The target is a DUF2533 domain-containing protein from Bacillales, or possibly one domain of it: MRILPTVYKAKSEIARLEKYVFLAESYGEQTLEKQIIKHYAYIGSISKTVAHLNEKRANEGLAPIELSYAKEVIQSKPADALHRMVRTRYRQKMRHLQY

The starting binder is an antibody Fv: VH: EVHLQQSGPELVKPGASVKMSCKTSGYTFTAGNMHWMKQSHGKSLEWIGGILPSQSLTTYNQKFKVRATLTVGRSSSTAYMDLRSLTSEDSAVYYCVRIGKSLFVIEDVWGAGTTVTVSS VL: DIVLTQSPGSLTVSLGQRATISCRASESVLFYGINYLHWYQQKPGQSPKLLIYRGSNLEFGIPARFNGSGSGTDFALTINPVEADDVATYFCQQTTNSPRTFGGGTKLEIK

Folding the sequences together gives this model.
């Protein structure tokens, strides 16, 4: 459950989310790494992202990708602003889960 | 009423640069994203890029990224495109297009276009 | 880049007949349940005008005789009945993937 932020913090979050949406909707899928990043932005779960991409890849006769590879791509040095934003989300999610 | 007023025609020599404008009215300038399209004579349209005006964030078609620069003047509610190193292949009509931020309906408003003619 | 191939390149029909314009995408434009495939009309000397957005949704103010259909990679714009005011070039556009791309256009003429 989220606590309602102060107005200043709410304005900052609105600006951050506008940037996020603009970047995601403008993001290309020319490489597998970009596909992982973009679809993770839309799905929010790496395992579901891998499942989705592997469905598409099977229809194209391509080898499936492994969950560990997708995690590596997300956590790698950010290639662009969207990559950085989704890596931050992934790291925050992993800290919250506390293995 | 949303309106996009584009700057007038440009006649330039090869190698020159042109900066065209798109002045908006009838909405809060930062409430919509601005995109630019190229249409060569008798051909289809090509997307050049887009800009998020509140933060001046840009995205480009890689084909144009080296030679095109999108900017905004927020106080004047005007979007700009600077196109550099022009050749005859850049002779075209260039449109600005405002796409609203409605999450559920595409709203686009097109300018009338700026004709650029590159002649030797 | 997603390549959009329109057919035919030009089309001549009689008033009152049906015109069908095809757009085929090199990759699916269906993205999380939505087809980001749009249709534009461009009359000579004018800027493009949106007719159909997201595959089949009629833009405000566009007559119901314009209809968009299809999903994934295969789309069609149908005009029925064709009226004199419909003389124009028609383009499909995808916005699923960057860069945004357009079809090559279909010129509609009346006999």
């Amino acid at each position: 459950m989220r606590i309602l932020p102060t107005v200043y913090k709410a304005k900052s979050e609105i600006a951050r989310l506008e940037k996020y949406v603009f970047l995601a909707e403008s993001y290309g899928e020319q490489t597998l790494e970009k596909q992982i990043i973009k679809h993770y932005a839309y799905i929010g779960s790496i395992s579901k992202t891998v499942a989705h991409l592997n469905e598409k890849r099977a229809n194209e006769g391509l080898a499936p990708i492994e969950l560990s590879y997708a995690k590596e791509v997300i956590q790698s040095k950010p290639a662009d602003a969207l990559h950085r934003m989704v890596r931050t989300r992934y790291r925050q999610k992993m800290r919250h889960l506390q293995y | 009423e949303v309106h996009l007023q584009q700057s007038g025609p440009e006649l330039v020599k090869p190698g020159a640069s042109v900066k065209m404008s798109c002045k908006t009215s009838g909405y809060t300038f930062t409430a919509g994203n601005m995109h630019w399209m190229k249409q060569s004579h008798g051909k289809s349209l090509e997307w050049i890029g887009g800009i998020l005006p509140s933060q001046s964030l840009t995205t480009y078609n890689q084909k144009f990224k080296v030679r095109a620069t999108l900017t905004v003047g927020r106080s004047s509610s005007t979007a700009y495109m600077d196109l550099r190193s022009l050749t005859s292949e850049d002779s075209a009509v260039y449109y600005c297009v405002r796409i609203g931020k409605s999450l559920f309906v595409i709203e686009d408003v097109w300018g009338a276009g700026t004709t650029v003619t590159v002649s030797s | 880049d997603i390549v959009l191939t329109q057919s035919p390149g030009s089309l001549t029909v009689s008033l009152g007949q049906r015109a069908t314009i095809s757009c085929r995408a090199s990759e699916s434009v269906l993205f999380y349940g939505i087809n980001y495939l749009h249709w534009y009309q461009q009359k000579p000397g004018q800027s493009p005008k949106l007719l159909i957005y997201r595959g089949s949704n009629l833009e405000f103010g566009i007559p119901a005789r314009f209809n968009g259909s299809g999903s994934g990679t295969d789309f069609a714009l149908t005009i029925n009945p064709v009226e004199a005011d419909d003389v124009a070039t028609y383009f499909c556009q995808q916005t699923t993937n960057s860069p945004r791309t357009f079809g090559g256009g279909t010129k509609l003429e009346i006999k």

The site on the target runs from helical residues Ala15, Glu18, Lys19, Phe22, Leu23, Glu25 and Ser26, through the Tyr27–Gln30 loop, to helical Lys38, His39, Tyr42, Ile43 and His52. Numbering is sequential along each chain. All structures and binding effects here are computed, not measured. Each round alters the parent, meaning the best design so far.

## Round 1: heavy-chain 57

Problem: Compare heavy-chain p.Leu57Val with the parent: which is predicted to bind more tightly?

Solution: The variant, which becomes the parent. In CDR-H2, leucine lies against target Lys19 and Phe22; valine keeps both and adds Leu23. Heavy-chain Leu52 also gains contact with target Lys19, and heavy-chain Gln55 with target Ala15. The shorter side chain may let the loop settle closer.

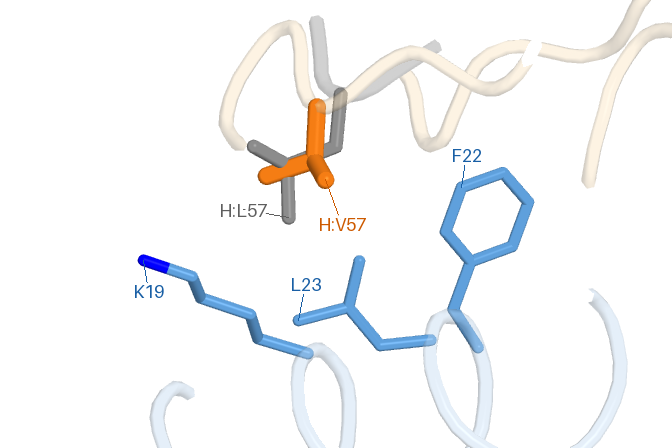
Heavy-chain p.Leu57Val, old side chain gray and new orange, with target Lys19, Phe22 and Leu23 in blue. Only one of the repeated predictions is pictured each time, with dashes for its possible hydrogen bonds; the text counts only contacts that most of the models share.

## Round 2: heavy-chain 51

Problem: Is heavy-chain p.Ile51Val a stronger or weaker predicted binder than the parent?

Solution: Neither; it is about on par, so the parent stays. Both side chains only graze target Phe22 from CDR-H2, and losing a methyl group apparently matters little.

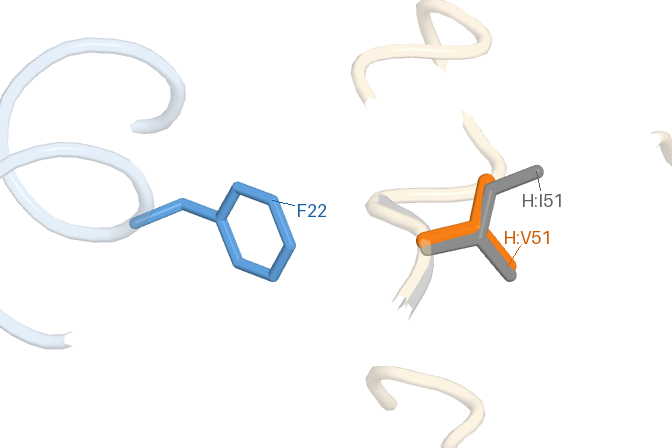
Heavy-chain p.Ile51Val with target Phe22.

## Round 3: heavy-chain 52

Problem: Is modelled binding impaired by heavy-chain p.Leu52Asn?

Solution: Yes, severely. This CDR-H2 leucine rests on target Glu18, Lys19 and Phe22, whereas the variant cannot be placed reliably. A polar amide probably substitutes poorly against an aromatic ring and the hydrocarbon stems of charged residues.

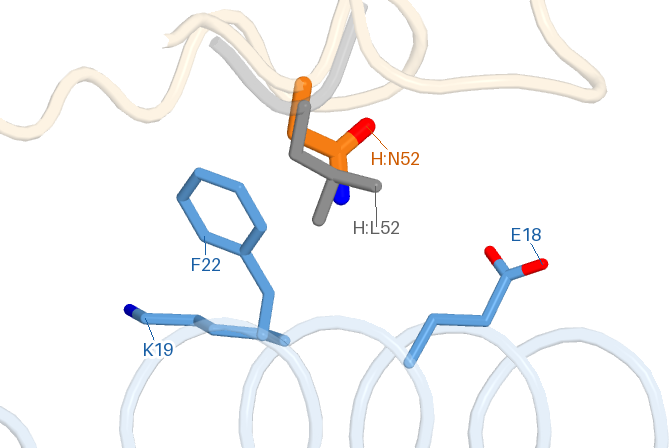
Heavy-chain p.Leu52Asn, laid onto the parent's pose, with target Glu18, Lys19 and Phe22.

## Round 4: heavy-chain 55

Problem: What is the predicted verdict on heavy-chain p.Gln55Ser: tighter, looser or the same?

Solution: Looser. The CDR-H2 glutamine touches target Ala15 and hydrogen-bonds to its backbone. Serine, probably too short, makes no lasting contact. Heavy-chain Lys101 gains packing against target Glu18, but evidently does not compensate.

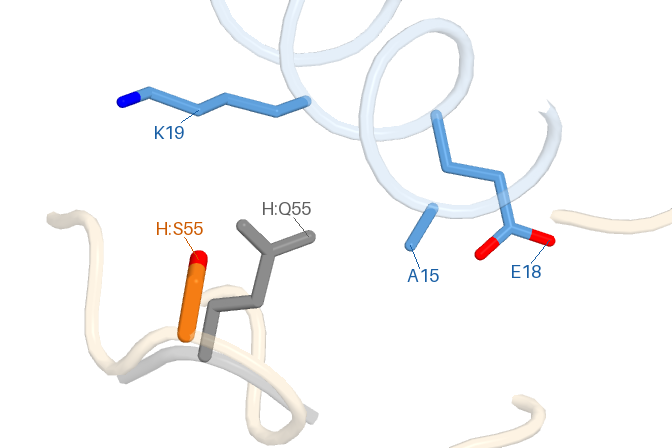
Heavy-chain p.Gln55Ser with target Ala15, Glu18 and Lys19.

## Round 5: light-chain 99

Problem: Which is expected to bind more tightly, light-chain p.Pro99Thr or the parent?

Solution: The parent, by far. Proline only brushes target Gln30, and threonine has no stable contact. However, neighboring light-chain Ser98 loses its hydrogen bonds to target Ser26 and Gln30, suggesting that proline's ring holds CDR-L3 in shape.

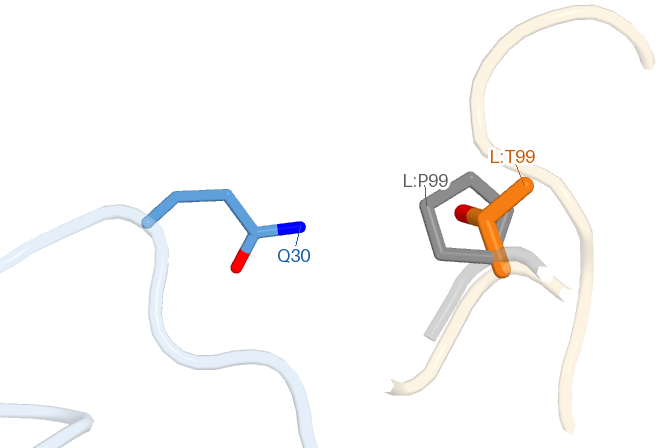
Light-chain p.Pro99Thr with target Gln30.

## Round 6: heavy-chain 33

Problem: Does heavy-chain p.Asn33Thr strengthen or weaken predicted binding?

Solution: Neither, and the parent stays. Threonine sits against target Phe22 as asparagine does, so this CDR-H1 contact seems not to need the amide.

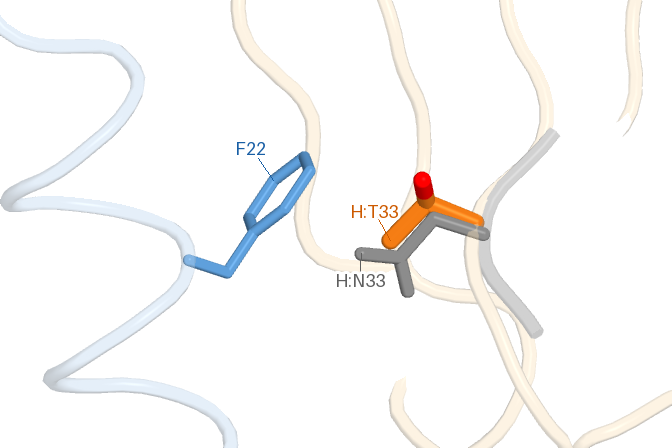
Heavy-chain p.Asn33Thr with target Phe22.

## Round 7: heavy-chain 52

Problem: Does heavy-chain p.Leu52Val impair computed binding?

Solution: Yes, greatly. Leucine's packing against target Glu18, Lys19 and Phe22 gives way to an uncertain binding arrangement. Since both asparagine and hydrophobic valine fare badly, leucine's reach and shape probably matter along with its nonpolar character.

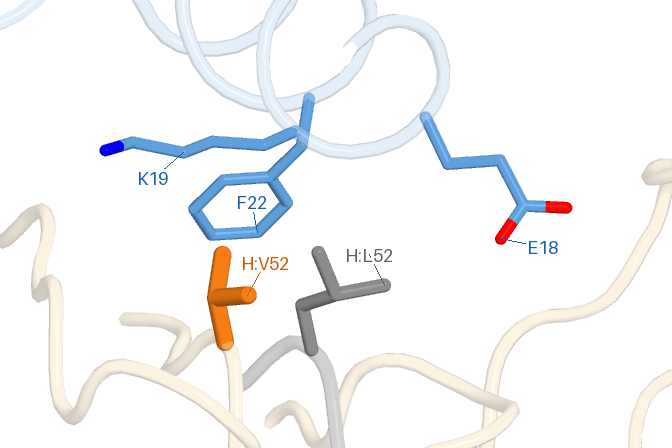
Heavy-chain p.Leu52Val with target Glu18, Lys19 and Phe22.

## Round 8: heavy-chain 55 and 59, light-chain 99

Problem: Is predicted binding tighter, looser or the same with heavy-chain p.Gln55Tyr/p.Thr59Leu and light-chain p.Pro99Ser together?

Solution: Much looser, and no dependable complex emerges. The replacements remove the glutamine bonded to target Ala15, the CDR-H2 threonine lying against target Phe22 and Ser26, and the CDR-L3 proline. Earlier rounds make the glutamine and proline plausible suspects, but the effects cannot be separated.

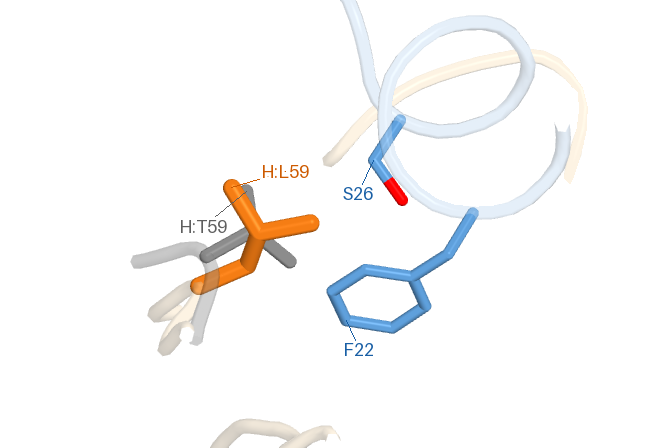
Heavy-chain p.Thr59Leu with target Phe22 and Ser26.

## Round 9: light-chain 99

Problem: Between light-chain p.Pro99Met and the parent, which has the tighter modelled binding?

Solution: The parent, by a wide margin. Methionine loses proline's faint touch on target Gln30, and light-chain Ser98 again loses its bonds to target Ser26 and Gln30. Such similar damage from unlike side chains points to the missing backbone constraint.

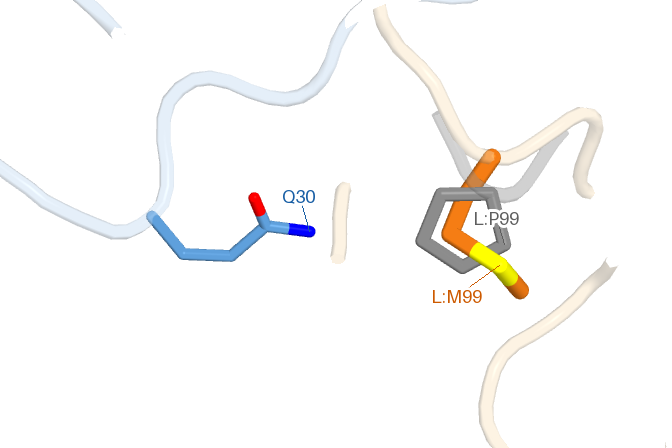
Light-chain p.Pro99Met with target Gln30.

## Round 10: light-chain 98

Problem: Is light-chain p.Ser98Gly predicted to be a stronger or weaker binder than the parent?

Solution: Stronger, and it is carried forward. The CDR-L3 serine contacts target Ser26 and Tyr27, hydrogen-bonding to the Ser26 backbone. Glycine instead forms a backbone-to-backbone hydrogen bond with target Tyr27, while keeping the bond to Gln30. Removing the side chain probably lets the two main chains approach.

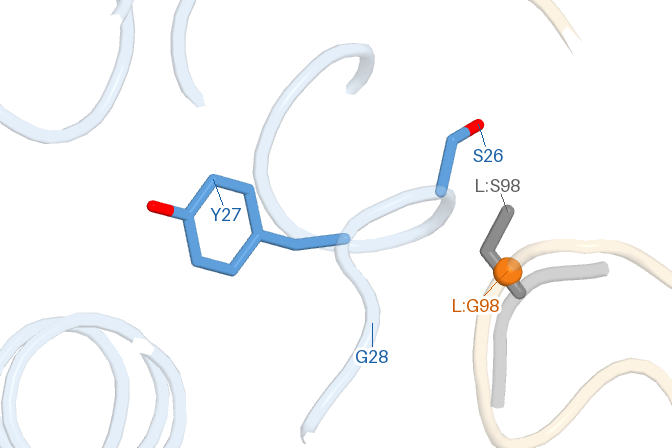
Light-chain p.Ser98Gly with target Ser26, Tyr27 and Gly28.

## Round 11: light-chain 97

Problem: Is predicted binding impaired by light-chain p.Asn97Phe?

Solution: No, it is preserved, though the parent stays. The CDR-L3 asparagine hydrogen-bonds to target Glu29 and Lys38; phenylalanine instead lies across target Gly28, Glu29 and Lys38. Added packing may offset both the lost bonds and a new, potentially repulsive approach of light-chain Glu27 to target Glu29.

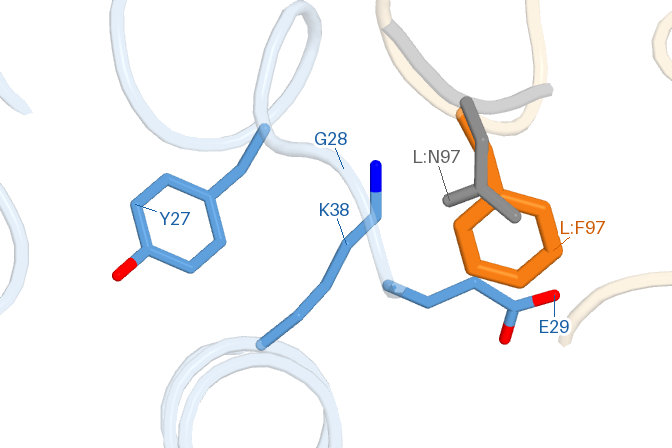
Light-chain p.Asn97Phe with target Tyr27, Gly28, Glu29 and Lys38.

## Round 12: light-chain 97

Problem: Give a verdict on light-chain p.Asn97His: tighter, looser or the same modelled binding?

Solution: Far looser. Histidine hydrogen-bonds to target Glu29 but loses asparagine's packing there and its bond to Lys38. Light-chain Asp1, in the framework, also loses its bond to target Gln30. Histidine seems to supply neither asparagine's full bonding nor phenylalanine's broad packing.

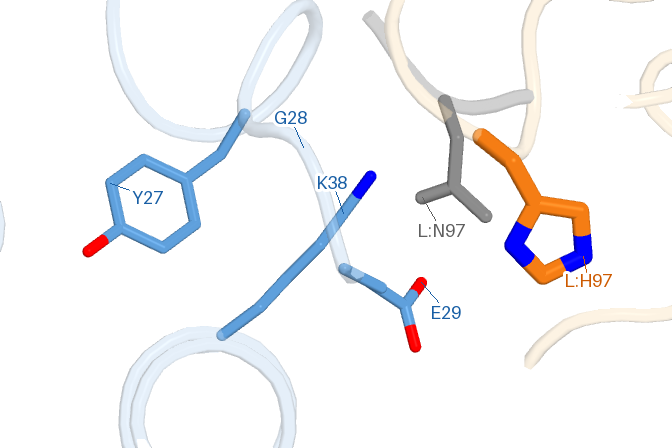
Light-chain p.Asn97His with target Tyr27, Gly28, Glu29 and Lys38.

## Round 13: heavy-chain 50

Problem: Compare heavy-chain p.Gly50Gln with the parent: which is computed to bind more tightly?

Solution: The parent, by a long way. This CDR-H2 glycine scarcely meets target Phe22, and with glutamine the complex is no longer convincingly placed. There may be no room for a side chain.

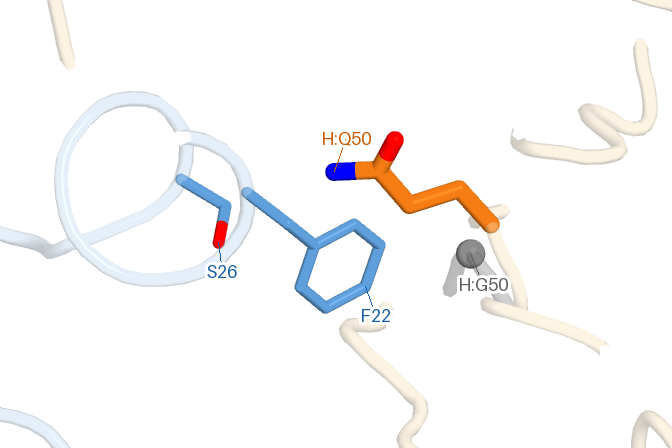
Heavy-chain p.Gly50Gln with target Phe22 and Ser26.

## Round 14: heavy-chain 51

Problem: Is heavy-chain p.Ile51Phe expected to bind more strongly or more weakly than the parent?

Solution: Much more weakly. Like isoleucine, phenylalanine hardly reaches target Phe22. Yet heavy-chain Leu52 loses contact with target Lys19, and heavy-chain Gln55 its bond to target Ala15. Since valine is tolerated, the bulky ring probably distorts CDR-H2.

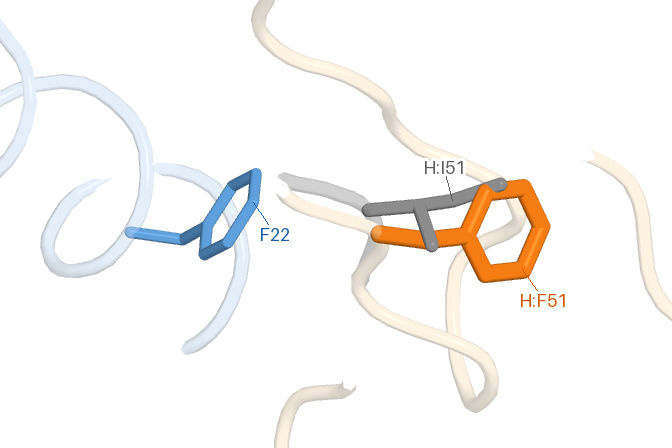
Heavy-chain p.Ile51Phe with target Phe22.

## Round 15: heavy-chain 50

Problem: Does heavy-chain p.Gly50Val impair modelled binding?

Solution: Yes, heavily. Valine packs against target Phe22, which glycine only skims, but heavy-chain Thr59 loses that ring. Light-chain Asp1 and Asn97 also lose their bonds to target Gln30 and Glu29, respectively. As with glutamine, added bulk seems to upset the wider fit.

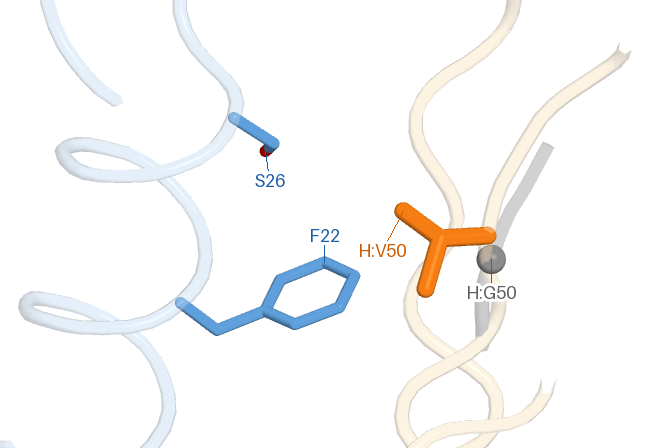
Heavy-chain p.Gly50Val with target Phe22 and Ser26.

## Round 16: heavy-chain 33 and 100, light-chain 100

Problem: Do heavy-chain p.Asn33Glu/p.Gly100Ala and light-chain p.Arg100Phe together give tighter, looser or the same predicted binding?

Solution: Tighter, and all three are kept. In CDR-L3, phenylalanine packs against target Glu25 and Ser26, where arginine had no persistent contact. Heavy-chain Glu33 retains asparagine's contact with target Phe22, although it sits near like-charged Glu25. In CDR-H3, neither glycine nor alanine steadily engages the target.

Heavy-chain Lys101 switches its salt bridge from target Glu18 to Glu25, perhaps easing that repulsion. Heavy-chain Thr59 gains a hydrogen bond to target Ser26, while heavy-chain Leu52 loses target Lys19. No single replacement can be credited.

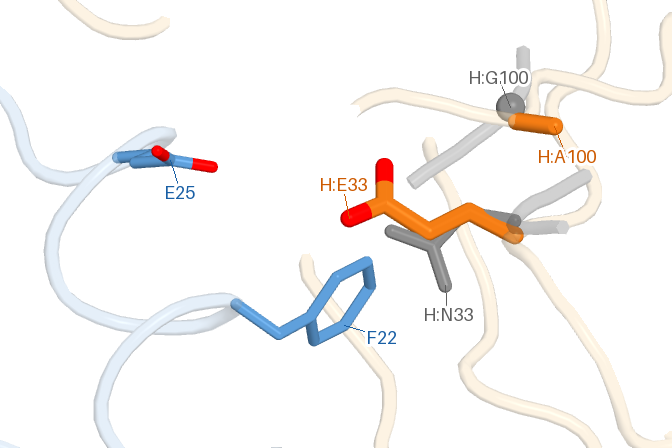
Heavy-chain p.Asn33Glu/p.Gly100Ala with target Phe22 and Glu25.

## The resulting design

The best design carries heavy-chain p.Asn33Glu/p.Leu57Val/p.Gly100Ala and light-chain p.Ser98Gly/p.Arg100Phe. Its interface is modelled with confidence, and it is predicted to bind far better than the start.

Its sequence is: VH: EVHLQQSGPELVKPGASVKMSCKTSGYTFTAGEMHWMKQSHGKSLEWIGGILPSQSVTTYNQKFKVRATLTVGRSSSTAYMDLRSLTSEDSAVYYCVRIAKSLFVIEDVWGAGTTVTVSS VL: DIVLTQSPGSLTVSLGQRATISCRASESVLFYGINYLHWYQQKPGQSPKLLIYRGSNLEFGIPARFNGSGSGTDFALTINPVEADDVATYFCQQTTNGPFTFGGGTKLEIK

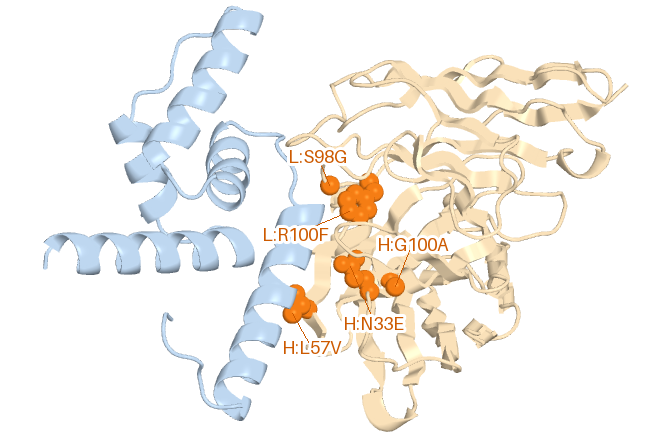
The whole final complex, target pale blue and binder pale orange, with side chains that differ from the start as orange spheres.

## What this target wants

Around target Phe22, the predictions favor closely fitted nonpolar side chains: leucine at heavy-chain 52 and valine at 57, with Thr59 alongside. They favor the long, polar heavy-chain Gln55 for reaching the target Ala15 backbone. Heavy-chain Lys101 and light-chain Phe100 meet target Glu25, though their individual worth is untested.

Along the target's loop, they favor backbone hydrogen bonding from light-chain Gly98, apparently braced by Pro99, with asparagine or phenylalanine at 97. Light-chain Phe31 and Tyr32 provide aromatic cover around target His39 and Tyr42, but were never varied.

The predictions argue against a side chain at heavy-chain 50, a bulky ring at 51, shortening 52 or 55, histidine at light-chain 97, and replacing light-chain Pro99. Residues that hardly meet the target can still matter, probably by positioning those that do.